User: Which surface of the S1 RNA-binding domain-containing protein does this minibinder cover?

Target: MSIAKGQIVEGVVTGITNFGAFIELPGGITGLVHISEVADTYVKDVNDFLKDRDKVKVKVINIDDKGKIGLSIRQAKVKPKKPDISFEDKLSKFIKDSEEKLAFLKKNTEQKRRRNSRS

Starting binder: SNEEEAKKIYFDLLWEAAELTIEIKKHYDDKIVEELNKLIQIVIESGDIDKLKKAVKLLKKIVKSRN

Predicted structure:
Amino acid sequence: MSIAKGQIVEGVVTGITNFGAFIELPGGITGLVHISEVADTYVKDVNDFLKDRDKVKVKVINIDDKGKIGLSIRQAKVKPKKPDISFEDKLSKFIKDSEEKLAFLKKNTEQKRRRNSRS
Amino acid sequence: SNEEEAKKIYFDLLWEAAELTIEIKKHYDDKIVEELNKLIQIVIESGDIDKLKKAVKLLKKIVKSRN
């Protein structure tokens, strides 16, 4: 079975570094997932998300002239379609959630720990 | 385009760095490997192709010194 750009296949993690992981694909072909393609969130260390012998779905995003294959775990996921929520909506939700957390922490901390929170 | 050529060069260097790092893990103790990983991560986060080239050269030298 040949591997083509855009194809989603299941592979097995065969080597991990902090900045990427090698994935063995069907047919004995190896590809590389860059740290930026592991998840939709910021990934500091690939070892926090992947382990040797994990089975993962990957999308083929690049095949170079030397036959090296670039893979993405992030792009292989079936994403629930969120409405096209603008950056402003996401920012507003973040601010609101942060305000609720801060108010909760302030209330509980002031009752017991206000000496350590001097400003 | 220059941007597409730079992406190809960057990917090739990244592949080599990953191969070399895995090879080094087989033969060196965890402290040395951890320090190399920190250095390479800084280089990767910089996005600087020239620094990545230098890092790959260093990794190659370390692997060759093992042989």

Reply: It covers a face of strands and loops. The binder's first helix lies across target Phe19, Phe22, Leu32 and His34 and reaches Lys66 and Lys68, while its second helix meets the target loops carrying Asn18 and Tyr42. All structures and outcomes here are computed, and none is measured.

User: What does A17G+I22E+N37D+Q41H do to the starting design?

Reply: Binder Ala17 rests on target Phe19, and binder Ile22 on target Gly15, Thr17 and Phe22. Binder Asn37 and Gln41 hydrogen-bond to target Asn18 and the Lys44 backbone, respectively. Predicted affinity is far lower, with no reliable placement of the binder. Glycine may loosen the helix and glutamate may put charge against a nonpolar patch, but the blame cannot be divided. The start remains the incumbent, the best design so far.

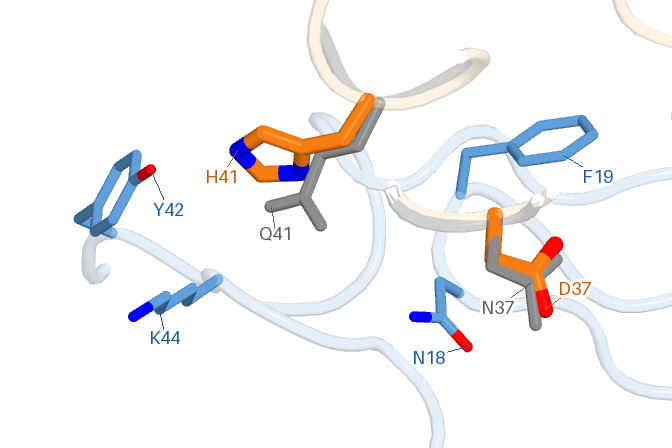
Q41H and N37D, overlaid on the earlier pose, near target Asn18, Phe19, Tyr42 and Lys44, with old side chains gray, new ones orange and target residues blue. Dashes in these pictures mark polar contacts in a single prediction; a bond that most other predictions lack is treated as absent in the text.

User: And Y10F+D12E+E19D+I44F?

Reply: Binder Tyr10 has no lasting contact, and binder Asp12 forms salt bridges with target Lys66 and Lys68, near the like-charged Asp64. Binder Glu19 and Ile44 touch target Phe22 and Phe19, respectively. This mutant is a poorer predicted binder and is dropped. Its pose is too uncertain to show which mutation matters.

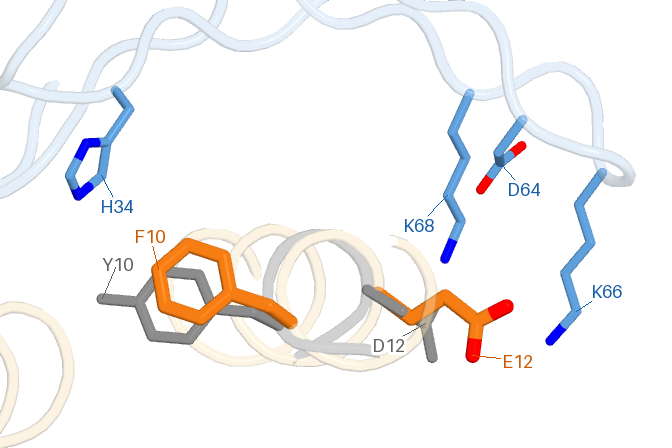
D12E and Y10F with target His34, Asp64, Lys66 and Lys68.

User: What about N37E alone?

Reply: Binder Asn37, in the second helix, touches and hydrogen-bonds to target Asn18. The mutation is expected to enhance affinity, so this mutant becomes the incumbent. Glu37 reaches target Thr17 as well as Asn18 and bonds to the Asn18 backbone, while binder Gln41 gains a hydrogen bond to Asn18. The longer side chain probably brings its carboxylate within better reach of the loop.

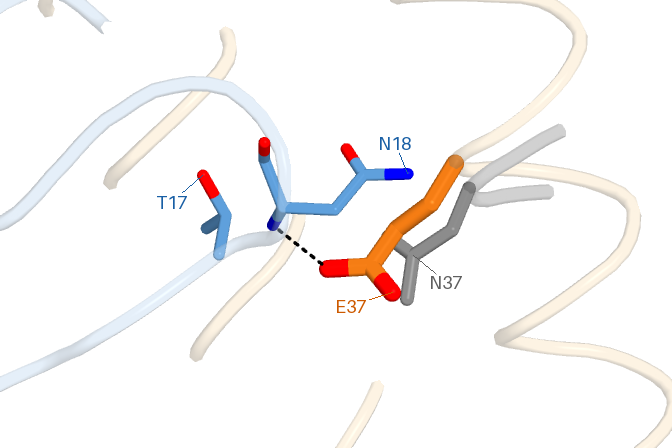
N37E beside target Thr17 and Asn18.

User: How does Y10S+D12G+L14E+E37M compare with that?

Reply: Binder Tyr10 grazes target His34, and binder Leu14 sits against target Phe19, Leu32 and His34. Binder Asp12 holds its salt bridges and Glu37 its loop contacts. The mutant comes out far behind in the prediction, without a trustworthy pose. Burying a charge in place of Leu14 and losing the salt bridges are plausible causes, though neither is isolated.

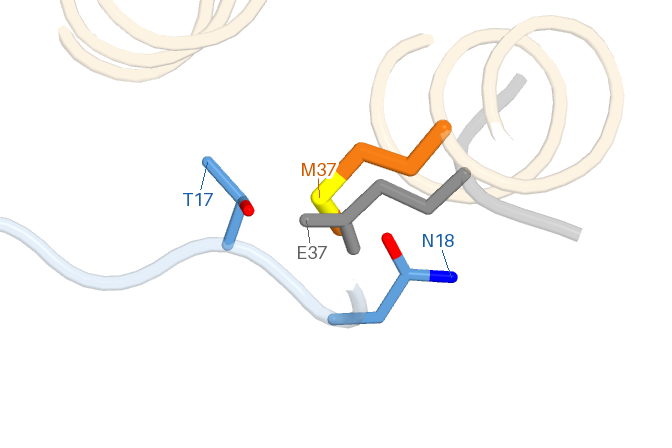
E37M beside target Thr17 and Asn18.

User: What happens with I22A?

Reply: Binder Ile22, in the first helix, covers target Gly15, Thr17 and Phe22. Alanine is expected to reduce affinity sharply, and no dependable pose emerges. Glycine has no side chain, so the binder presumably has to supply the bulk there, and a methyl group is too little.

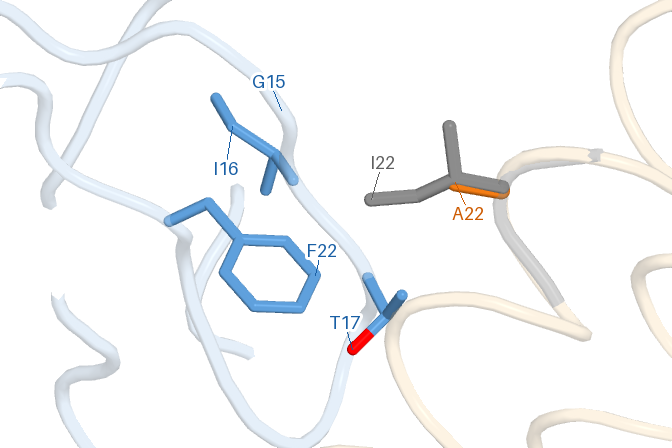
I22A, overlaid on the earlier pose, with target Gly15, Ile16, Thr17 and Phe22.

User: Does E19Q change anything?

Reply: Binder Glu19 leans on target Phe22. Predicted affinity is about the same, and the incumbent stays. Gln19 makes the same contact, which suggests that the negative charge contributes little.

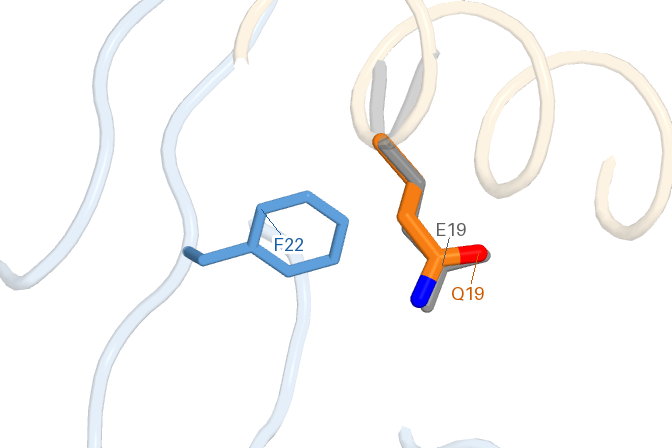
E19Q next to target Phe22.

User: Back at binder position 22, what about I22V?

Reply: This shortens the isoleucine lying on target Gly15, Thr17 and Phe22. The mutant is level with the incumbent in the prediction and is not kept. Val22 retains Gly15 and Phe22 but loses Thr17, and binder Phe11 slips off target Leu32. Unlike alanine, valine apparently has enough bulk to cover the important part of the patch.

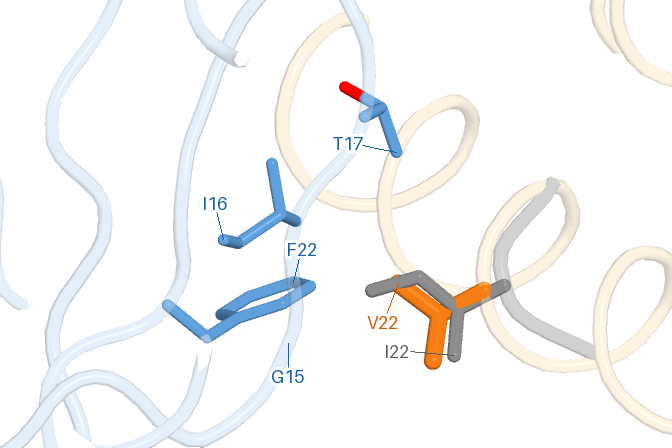
I22V with target Gly15, Ile16, Thr17 and Phe22.

User: And Y10W?

Reply: Binder Tyr10 only brushes target His34. Predicted affinity hardly moves, so tyrosine stays. Trp10 finds no consistent partner. Elsewhere, binder Lys8 gains a salt bridge to target Asp65 and binder Leu14 loses target Phe19, changes that may offset each other.

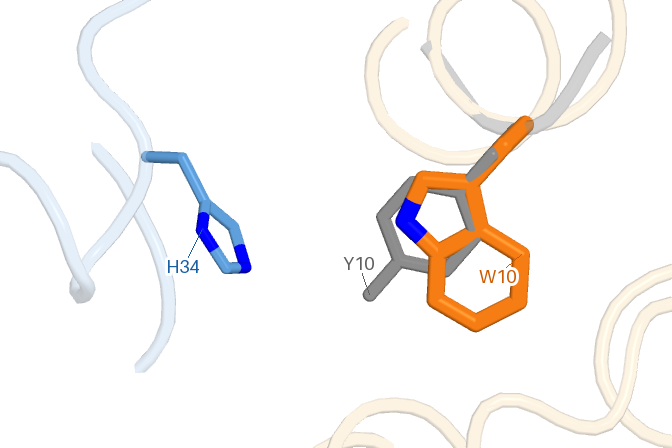
Y10W near target His34.

User: How does E19Y fare?

Reply: It puts a ring where binder Glu19 meets target Phe22. The mutant is neither a better nor a poorer predicted binder, and is set aside. Tyr19 touches Phe22 and gains no other partner. With glutamate, glutamine and tyrosine all comparable, the position seems tolerant.

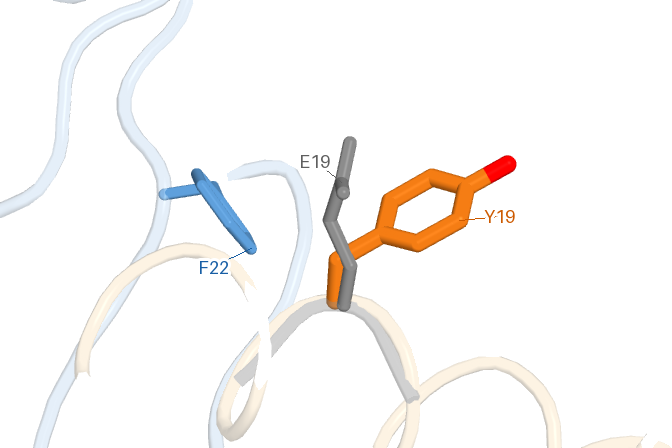
E19Y next to target Phe22.

User: What does E37T do?

Reply: Binder Glu37 lies against target Thr17 and Asn18 and bonds to the Asn18 backbone. Predicted affinity is lower with threonine. Thr37 still touches Asn18 but loses Thr17 and the hydrogen bond, probably because it is too short.

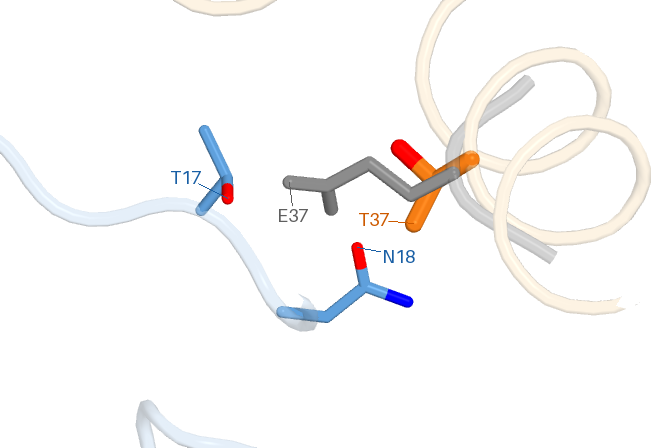
E37T beside target Thr17 and Asn18.

User: And I40H?

Reply: Binder Ile40, in the second helix, presses on target Phe19. This mutant is a much poorer predicted binder. His40 makes no stable contact, and binder Glu37 and Gln41 lose their hydrogen bonds to target Asn18, although binder Ala18 gains target Leu32. A flat, polar ring seems a poor substitute for aliphatic packing on Phe19, and the neighboring loop contacts may depend on that fit.

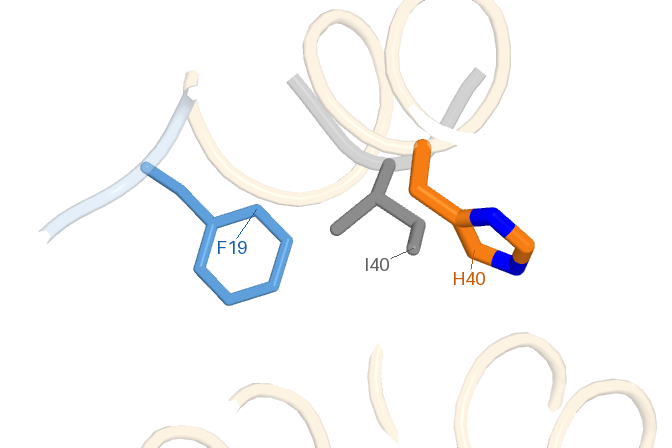
I40H near target Phe19.

User: What about E37M by itself?

Reply: It keeps a long side chain where binder Glu37 meets target Thr17 and Asn18, but removes the carboxylate. The mutant comes out behind in the prediction. Met37 touches both residues, yet its hydrogen bond to Asn18 comes from its own backbone, and binder Leu14 loses target Phe19. Length alone appears insufficient without a polar tip.

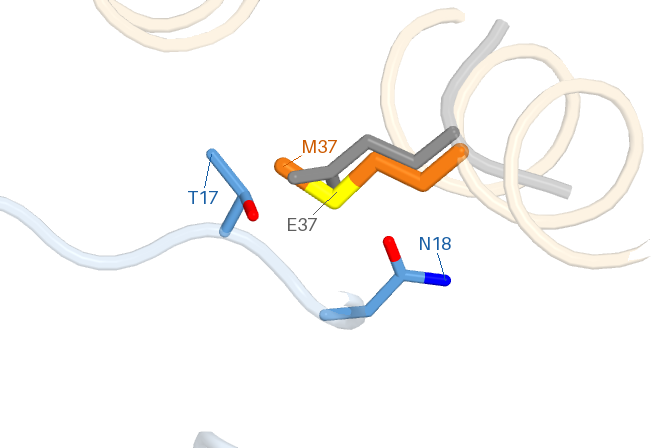
E37M with target Thr17 and Asn18.

User: And E37L?

Reply: The same binder glutamate, bonded to the target's Asn18 backbone, gives way to a branched hydrocarbon. This is expected to reduce affinity, so Glu37 stays. Leu37 has only a bond from its backbone to Asn18. Binder Ile44 gains target His34, while binder Trp15 loses target Ile69. Taken together, the substitutions suggest that this position needs both reach and a side chain that accepts hydrogen bonds.

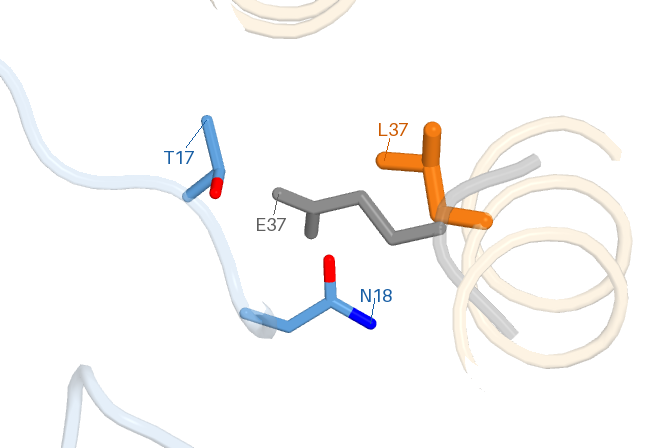
E37L with target Thr17 and Asn18.

User: What does the charge reversal E45R do?

Reply: Binder Glu45, in the second helix, hydrogen-bonds to target Tyr42. Predicted affinity is higher, and this mutant, carrying N37E too, becomes the incumbent. Arg45 still bonds to Tyr42, lies against it, and adds a hydrogen bond to the target's Val43 backbone. Arginine can donate to a backbone carbonyl as glutamate cannot, which likely helps. Binder Tyr10 also gains a bond to target His34 and binder Gln41 engages target Asn18 further, though binder Phe11 loses target Leu32.

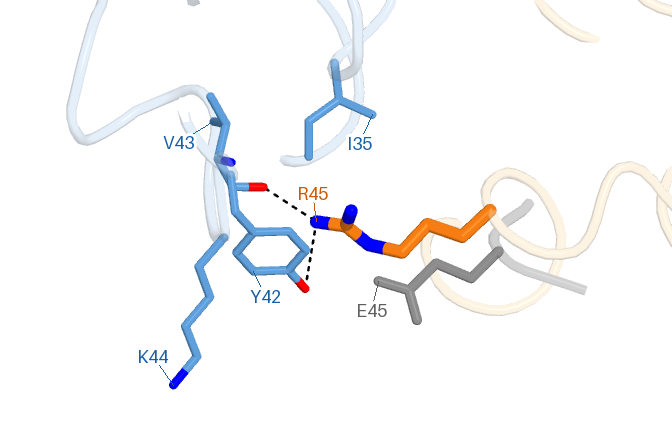
E45R with target Ile35, Tyr42, Val43 and Lys44.

User: How about Y10F+I22L+Q41L+R45Y?

Reply: Binder Tyr10 now bonds to target His34, Ile22 covers its usual patch, and Arg45 holds target Tyr42 and Val43. Binder Gln41 touches target Asn18, Phe19 and Ile35 and bonds to the Asn18 and Lys44 backbones. The combination is a poorer predicted binder and is discarded. Binder Phe10 barely reaches His34, and Leu41 keeps the packing without the bonds. Binder Leu22 adds target Ile16, while Tyr45 adds target Ile35 and keeps the Val43 bond but not the one to Tyr42. The lost hydrogen bonds may outweigh the extra packing, but no one mutation can be blamed.

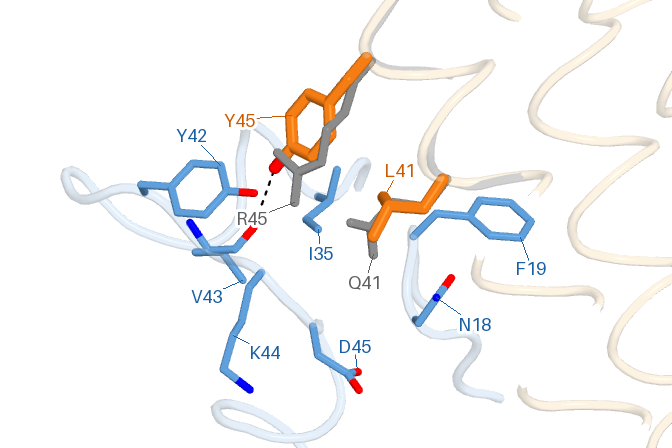
Q41L and R45Y with target Asn18, Phe19, Ile35, Tyr42, Val43 and Lys44.

User: What about T21V?

Reply: Binder Thr21, in the first helix, touches target Thr17 and Phe19. Predicted affinity is essentially unchanged, and the incumbent stands. Val21 keeps both contacts, and the backbone of binder Glu37 gains a bond to target Asn18. Valine resembles threonine in shape, so the hydroxyl seems dispensable.

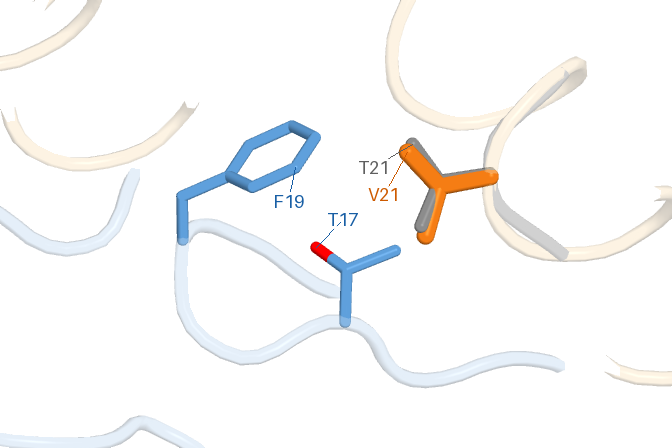
T21V near target Thr17 and Phe19, with the old binder overlaid on the new pose.

User: And K7R+Q41L+I44V+K60R?

Reply: Binder Lys7 and Lys60, in the first and third helices, have no regular target contact. Binder Gln41 has the packing and backbone bonds just described, and binder Ile44 touches target Phe19 and His34. The mutant comes out ahead in the prediction and becomes the incumbent. Leu41 stays against target Asn18, Phe19 and Ile35, Val44 keeps both partners, and neither arginine engages the target. Binder Glu37 gains a bond from its backbone to Asn18 but loses target Thr17. Leucine may suit these largely nonpolar surroundings, yet Q41L also appears in a losing combination, and the contacts do not settle what drives the gain.

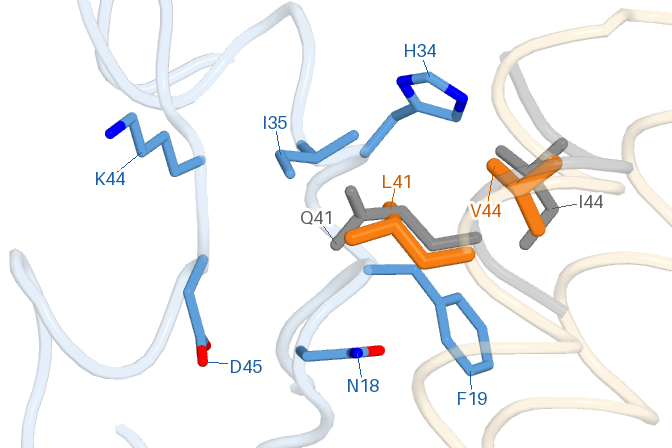
Q41L and I44V with target Asn18, Phe19, His34, Ile35 and Lys44.

User: What does T21V do on this new background?

Reply: Binder Thr21 still meets target Thr17 and Phe19. Again the prediction shows no real difference, and threonine stays. Val21 makes the same contacts, consistent with shape mattering more than polarity here.

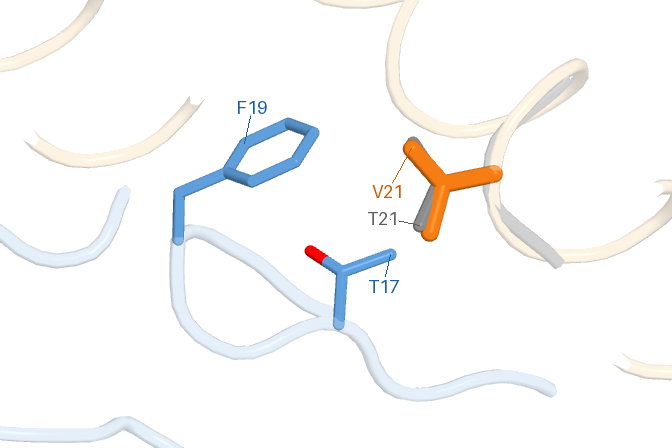
T21V beside target Thr17 and Phe19.

User: Which design is best overall?

Reply: The incumbent, with K7R+N37E+Q41L+I44V+E45R+K60R, is a far better predicted binder than the start, and its interface is modelled with confidence.

Final binder: SNEEEARKIYFDLLWEAAELTIEIKKHYDDKIVEELEKLILIVVRSGDIDKLKKAVKLLRKIVKSRN

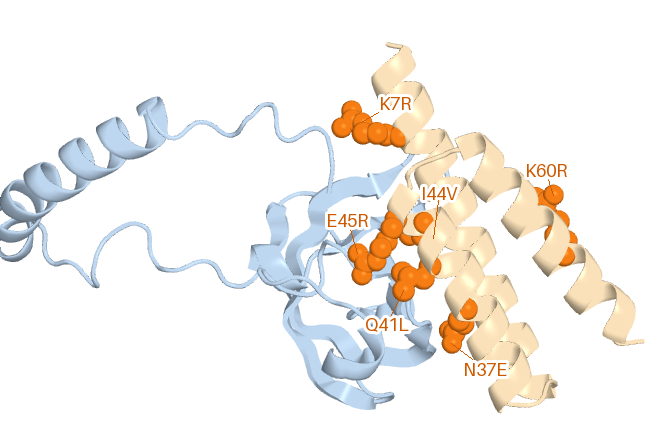
The final complex, with the target pale blue, the binder pale orange and side chains that differ from the start as orange spheres.

User: So what does this target want from a binder?

Reply: The predictions favor a nonpolar core with well-placed hydrogen bonds around it. Binder Phe11, Leu14, Trp15 and Ala18 cover the surface around target Phe19, Phe22, Leu32 and Ile69, and binder Asp12 pairs with target Lys66, although none is tested singly. Binder position 22 favors a branched hydrophobic side chain, isoleucine or valine, over target Gly15 and Phe22. Binder position 40 favors isoleucine against target Phe19, with leucine and valine accepted nearby at 41 and 44.

At the target's loops, the predictions favor glutamate at binder position 37 for the Asn18 backbone, and arginine at 45 for Tyr42 and the Val43 backbone. Binder positions 19 and 21 tolerate the single substitutions tried. The predictions argue against alanine at 22, histidine at 40, and short or nonpolar side chains at 37.